# Substitutions in an antibody Fv against an Ig-like domain-containing protein

The target was an Ig-like domain-containing protein. Its site combined a face of β-strands with neighbouring helices and loops, presenting aromatic, aliphatic and charged side chains to an antibody Fv. All structures and binding effects described here were computed, and none was measured.

Target sequence: MLTSTTPEDLAAAGQDGTYRCWATAYPLHETSSIPLGAHDATSPRLALRWLRERTRNVTDQLDMAYAQPGRYWLRDETEHERALAYLTTSTAYQLTLHDENTRYVLVAYPPGVTS

Starting Fv: VH: QVQLPESGPRLVKPSETLSLTCSVSGESIINYNVGWTWIRQHPGKGLEWIGNIYQGSITEYSPSLKTRLTISIDTSKNQFYLRLNSATAADTAVYYCARLLEVVTLQADLFDYLDVWGQGTTVTVSS VL: DIVMTQSPLSLPVTPGEPASISCRSSQSLVNDKGLNYLDWYLQKPGQSPQLLIYLASKRASGVPDRFSGSGSGTYFTLKISRVEAEDVGVYYCMQTRQDPYTFGQGTKVEIK

The two are predicted to dock like this:
């Protein structure tokens, strides 16, 4: 299903907002998470660029079987268009990658998201 | 709206393979934020988590079932499957598929919950 | 495995009165940030389970505010401030702190 984005939503997000991007590892059965980097982007495109670079880095460290979802995501142009649509409509975008006992969550969080 | 109907044979003979299908409707099964999940409910007992499958066929299995269990996904049919080999009477249950939604907060807190459940299908293992 | 123990197993109620269900875990469900990985589900007669409460105390979308959850660590409570007829069914707690995810045995709430 396609959702439309109003011109005002795009203008607000692209002009004044900071898109907070980060990646975190969550080992199963542990209480602590491990930060894997963060970045403040000035536009949806720059936020997506950071997500793609970080996804590649995480994916490159995974064993081959666990790397496949990240490899698919990196080539999935339809999904990248969905991510841009989320960010331009003030919706956070996240993806989760796995290895045997760790989850890696990568997020771009646009300005103006309400809890 | 997302729906997760289960289907498959209602009667399975001991030692045979229990096979079920979950059809995902209302959204694409290609989803990087969910685990597609099987749960069962034994007669007179509570719920038991069976396992999850994630995008890219990455699986998590209940240790008690792992040696007999296969969960698989077919993205072209928008379906995922349960196969439990060497069925016994102890496998008699209502089987549910469900969606395990994974959520992260601004504070980087990660949690999940089962936000959509199928209607359930009863499987009886009997001679 | 984390064993989840519910009490009571059967809870007859009168509509309009409060109800309380407890859930105890064999291991702590809290993480270092104070989050408790304990959810509550309701299975109404003839239906599949539905989420009521997540992270011990947060209501899922569409859940009436007469439902509240509390507790931390190994002991948790679900309260219904004024039971309605539609609240009958079996209530389950579930931990998602570690694999395998495990449920309590269920508490059957029914009208007296």

Residues are numbered sequentially along each chain, without an antibody numbering scheme. Each mutant was built on, and compared with, the best design so far, called the parent.

## 1. Heavy L106P

Predicted affinity was higher with heavy L106P, in CDR-H3. Leucine had packed against target Trp22 and Tyr109, whereas proline kept only Tyr109, and heavy Ala108 took up the contact with Trp22. Light Asp32 gained packing against target Ser32, while heavy Glu60 lost its salt bridge to target Arg103. Proline restricts the backbone and may have held the loop in a shape suited to this surface. The mutant became the parent.

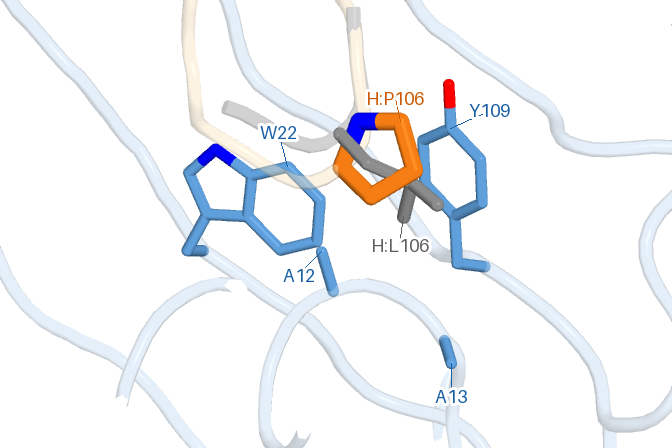
Heavy L106P near target Trp22 and Tyr109, with the old side chain in gray, the new one in orange and target residues in blue. Dashes in these pictures mark polar contacts in a single prediction; the text goes by what most predictions agree on, which may be fewer bonds.

## 2. Light Y101H

Light Y101H, in CDR-L3, outperformed the parent in silico. The tyrosine had hydrogen-bonded to target Arg103, and the histidine made no persistent contact with the target. Heavy Glu60, however, recovered its salt bridge to that arginine. The shorter ring may have left Arg103 free to pair with the carboxylate. This substitution was carried forward.

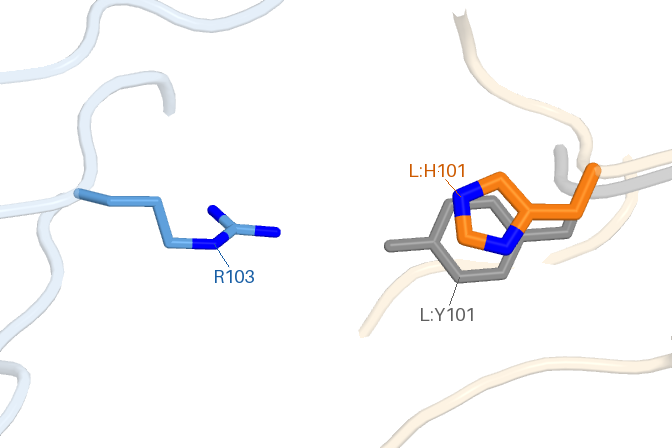
Light Y101H beside target Arg103.

## 3. Heavy V103A

The modelled interaction got weaker with heavy V103A, in CDR-H3. Valine and alanine both only grazed target Gln94, but the Fv shifted on the target. Heavy Val104 lost its backbone hydrogen bond to target Tyr109, and heavy Leu110 came away from target Val105. The branched valine probably braced the loop that positioned those residues, so a side chain with little direct contact could still matter. Valine stayed.

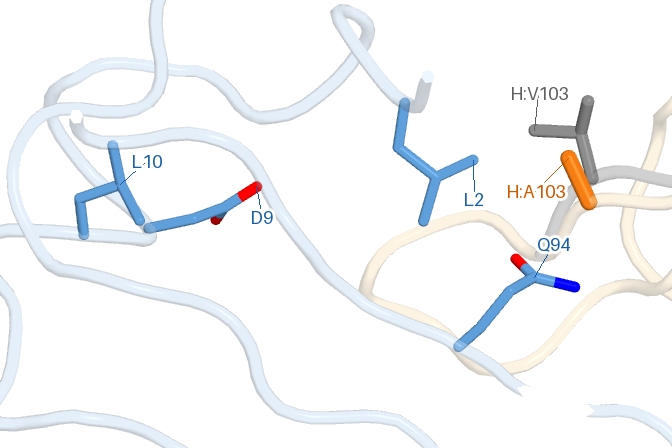
Heavy V103A with target Leu2, Asp9, Leu10 and Gln94.

## 4. Heavy Y32L

With Y32L in CDR-H1 of the heavy chain, the Fv was predicted to bind more weakly. Tyrosine had packed against target Trp73, Glu79 and Leu95, hydrogen-bonded to Asp76 and paired its backbone with that of Thr96. Leucine retained Trp73, Leu95 and the backbone bond and picked up Pro69, but lost both acidic residues.

The binding geometry also moved, costing heavy Asn33 its packing on target Gln94 and heavy Val104 its bond to target Tyr109. This partly greasy, partly polar pocket seemed to need an aromatic ring with a hydroxyl at its tip. The parent was kept.

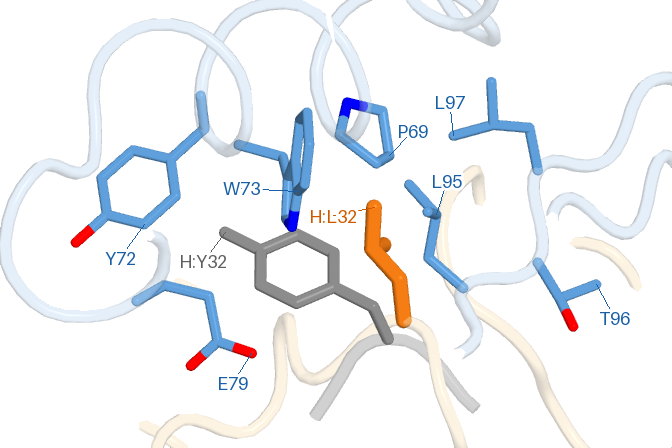
Heavy Y32L among target Pro69, Trp73, Glu79, Leu95 and Thr96.

## 5. Heavy I58L

Heavy I58L, in CDR-H2, underperformed in silico and was dropped. Both side chains packed against target Tyr66 and His98, so the contacts did not explain the difference. Isoleucine branches closer to the backbone than leucine, which may have given it a better fit against these rings.

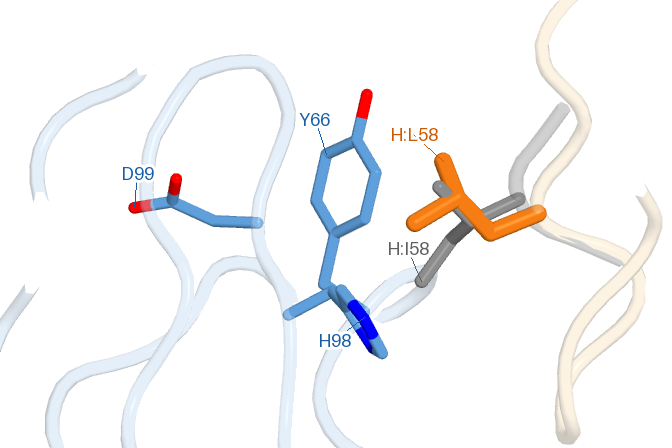
Heavy I58L next to target Tyr66, His98 and Asp99.

## 6. Heavy Y54T

Predicted affinity was far lower for heavy Y54T, also in CDR-H2. The tyrosine had lain against target His98 and hydrogen-bonded to Arg103. The mutant could not be placed reliably on the target, leaving no new contacts to interpret. Threonine retains a hydroxyl but presumably lacked the reach and flat surface to serve either partner. Tyrosine was retained.

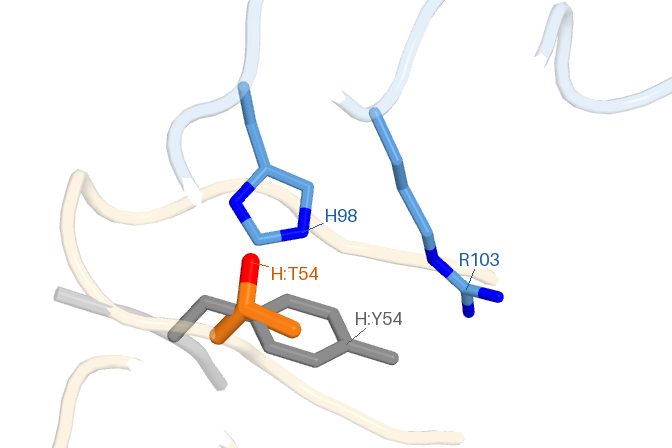
Heavy Y54T with target His98 and Arg103.

## 7. Heavy P106V

Heavy P106V made the modelled interaction weaker. In the parent, proline packed against target Tyr109 and its backbone hydrogen-bonded to target Arg20. Valine lost that bond while contacting both Trp22 and Tyr109, as the original leucine had. Since both aliphatic side chains reached Trp22 and both fared worse than proline, backbone shape appeared more important here than extra hydrophobic contact. Proline remained.

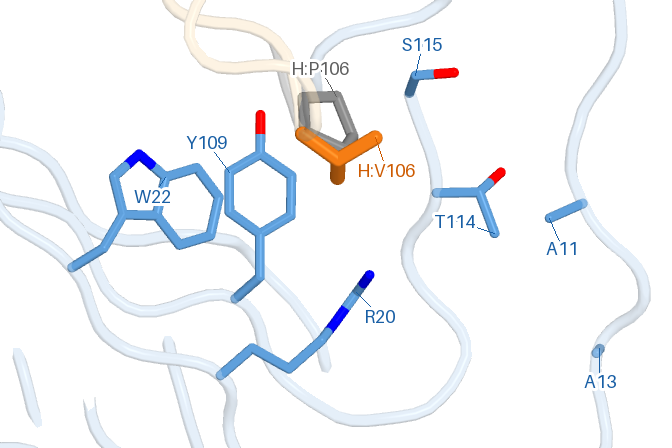
Heavy P106V near target Arg20, Trp22 and Tyr109.

## 8. Heavy V104I

The heavy V104I mutant, altered in CDR-H3, was predicted to bind more weakly than the parent. Valine had packed against target Gln94, Val105 and Val107, with backbone hydrogen bonds to Gln94 and Tyr109. Isoleucine kept that packing and added Tyr26, but the bond to Tyr109 disappeared. Its extra carbon may have nudged the backbone out of position in a space that valine already filled. It was not adopted.

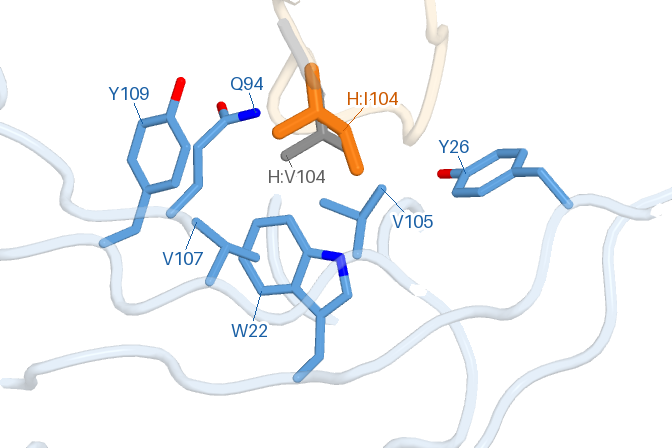
Heavy V104I against target Tyr26, Gln94, Val105, Val107 and Tyr109.

## 9. Heavy I30V and Y32E

Together, heavy I30V and Y32E in CDR-H1 greatly underperformed in silico. Ile30 had made no lasting target contact, while Tyr32 had occupied the pocket by target Trp73. No dependable model of the mutant complex emerged. Glutamate removed the ring and would have brought negative charge near target Asp76 and Glu79, making it the likelier cause, although the two effects were not separated. Neither was kept.

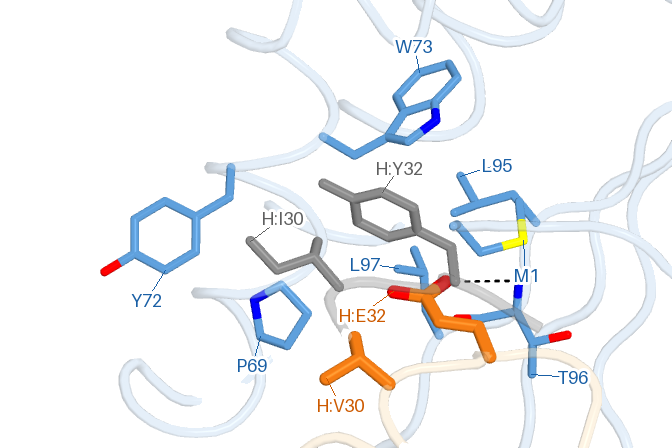
Heavy Y32E and I30V with target Pro69, Tyr72, Trp73 and Leu95.

## 10. Heavy Y32Q and F111L

Combining heavy Y32Q with F111L in CDR-H3 left predicted affinity much lower. Again the binding geometry was too uncertain to read. Neutral glutamine avoided charge repulsion but probably could not reproduce the packing of tyrosine against target Trp73 and Leu95. Heavy Phe111 had no consistent target contact, yet it may have supported its loop, so the loss could not be assigned to position 32 alone. The parent stood.

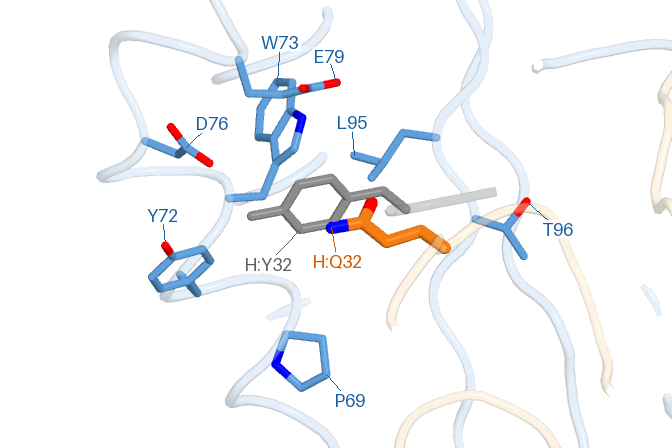
Heavy Y32Q among target Trp73, Asp76, Glu79 and Leu95.

## 11. Heavy E60Y and D109Q

The Fv carrying heavy E60Y in CDR-H2 and D109Q in CDR-H3 was predicted to bind more tightly. Glu60 had formed a salt bridge with target Arg103, whereas Tyr60 packed against Leu28 in a target loop. Heavy Asp109 had only brushed target Tyr26, and Gln109 lightly touched both Tyr26 and Glu8.

The new hydrophobic contact may have helped, as may the removal of negative charge near target Glu8, but neither substitution was tested alone. The Glu60 salt bridge was evidently dispensable in this combination. Both substitutions passed into the new parent.

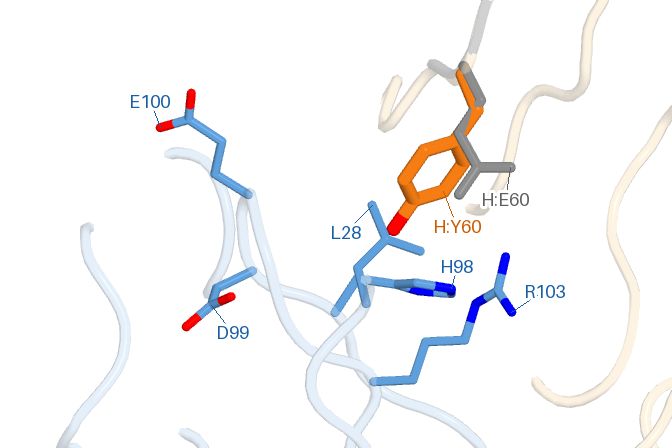
Heavy E60Y with target Leu28, His98 and Arg103.

## 12. Heavy Q107N

Heavy Q107N, in CDR-H3, left predicted affinity essentially unchanged. Glutamine had just reached target Glu8, and the shorter asparagine made no sustained contact. Heavy Ala108 gained packing on target Trp22 with no evident benefit. The amide at this position seemed peripheral to the interface, and the parent was retained.

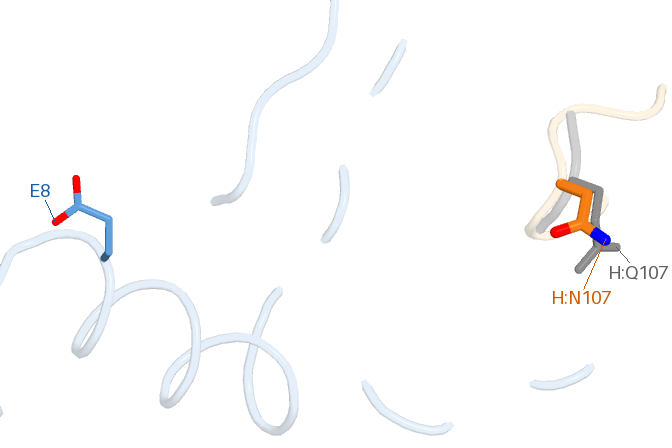
Heavy Q107N near target Glu8.

## 13. Light D99E

Light D99E, in CDR-L3, performed about as well as the parent in silico. Aspartate had no stable target contact in the parent, while the longer glutamate formed a salt bridge with target Arg103. Heavy Ala108 again met target Trp22. That arginine already had a partner in heavy Glu102, and another ion pair may barely have repaid the cost of shedding water. The substitution was not carried forward.

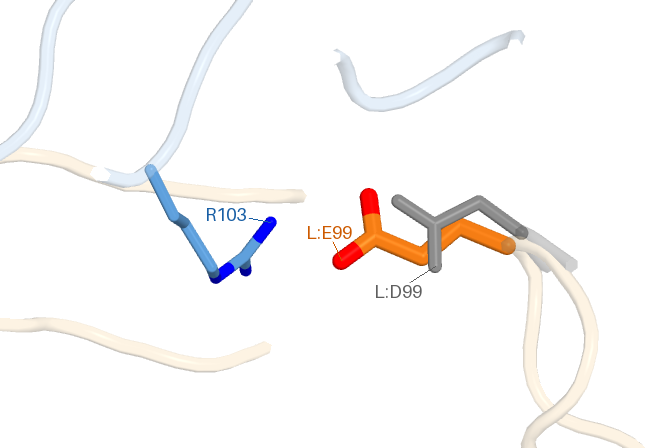
Light D99E beside target Arg103.

## 14. Heavy Q55H and light D32S

The modelled interaction was about as strong after heavy Q55H in CDR-H2 and light D32S in CDR-L1. Histidine packed against target Pro69 just as glutamine had. Light Ser32 gave up the aspartate's marginal contacts with target Thr31 and Ser32, and heavy Ala108 once more packed on target Trp22. Both positions looked tolerant, although opposing effects could have cancelled. The parent stayed as it was.

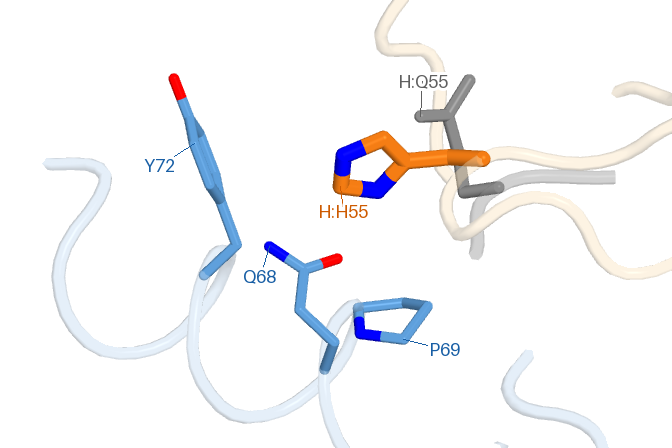
Heavy Q55H with target Gln68, Pro69 and Tyr72.

## 15. Heavy N33L and I58S

Heavy N33L in CDR-H1, paired with I58S in CDR-H2, was predicted to bind far more weakly. Asn33 had both packed against and hydrogen-bonded to target Gln94, and leucine kept only the packing. Ser58 still touched target His98 but lost the isoleucine's contact with Tyr66. Either the missing hydrogen bond or the reduced hydrophobic surface could have contributed, and their shares were unresolved. Both substitutions were discarded.

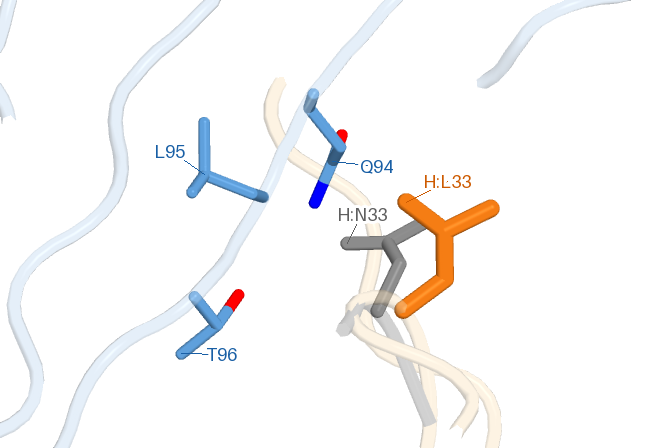
Heavy N33L next to target Gln94, Leu95 and Thr96.

## The final design and what the target favored

The best design carried heavy L106P, E60Y and D109Q with light Y101H. It far outperformed the starting Fv in silico, and its interface was modelled with confidence.

Final Fv: VH: QVQLPESGPRLVKPSETLSLTCSVSGESIINYNVGWTWIRQHPGKGLEWIGNIYQGSITYYSPSLKTRLTISIDTSKNQFYLRLNSATAADTAVYYCARLLEVVTPQAQLFDYLDVWGQGTTVTVSS VL: DIVMTQSPLSLPVTPGEPASISCRSSQSLVNDKGLNYLDWYLQKPGQSPQLLIYLASKRASGVPDRFSGSGSGTYFTLKISRVEAEDVGVYYCMQTRQDPHTFGQGTKVEIK

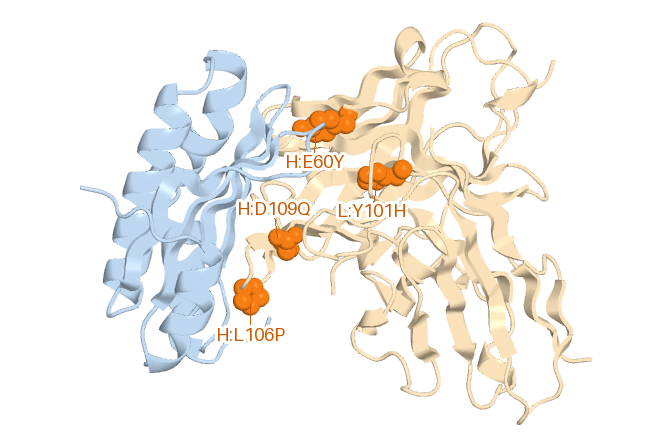
The final complex, with the target in pale blue, the Fv in pale orange and side chains that differ from the start as orange spheres.

The predictions favored an interface carried by the heavy chain. In CDR-H1, they preferred Tyr32 in the pocket formed by target Trp73, Asp76, Glu79 and Leu95, with the amide of heavy Asn33 bonded to target Gln94. In CDR-H2, they preferred aromatic Tyr54 against target His98 and β-branched Ile58 against target Tyr66 and His98. Heavy Tyr60 on target Leu28 was favored in combination with neutral heavy Gln109.

In CDR-H3, the models favored valines at 103 and 104 and proline at 106, apparently to set the backbone against the target's strands. Heavy Glu102 bonded to target Gln94, Thr96 and Arg103, and heavy Leu110 packed against target Tyr26, Arg103 and Val105, though neither position was varied. In the light chain, histidine was preferred to tyrosine at 101 despite making no steady contact.

The predictions argued against removing the rings of heavy Tyr32 or Tyr54, trimming heavy Val103, enlarging heavy Val104, or replacing heavy Ile58 or Pro106 with another aliphatic residue. They offered little reward for an additional salt bridge to target Arg103, or for extra packing gained at the expense of a backbone hydrogen bond.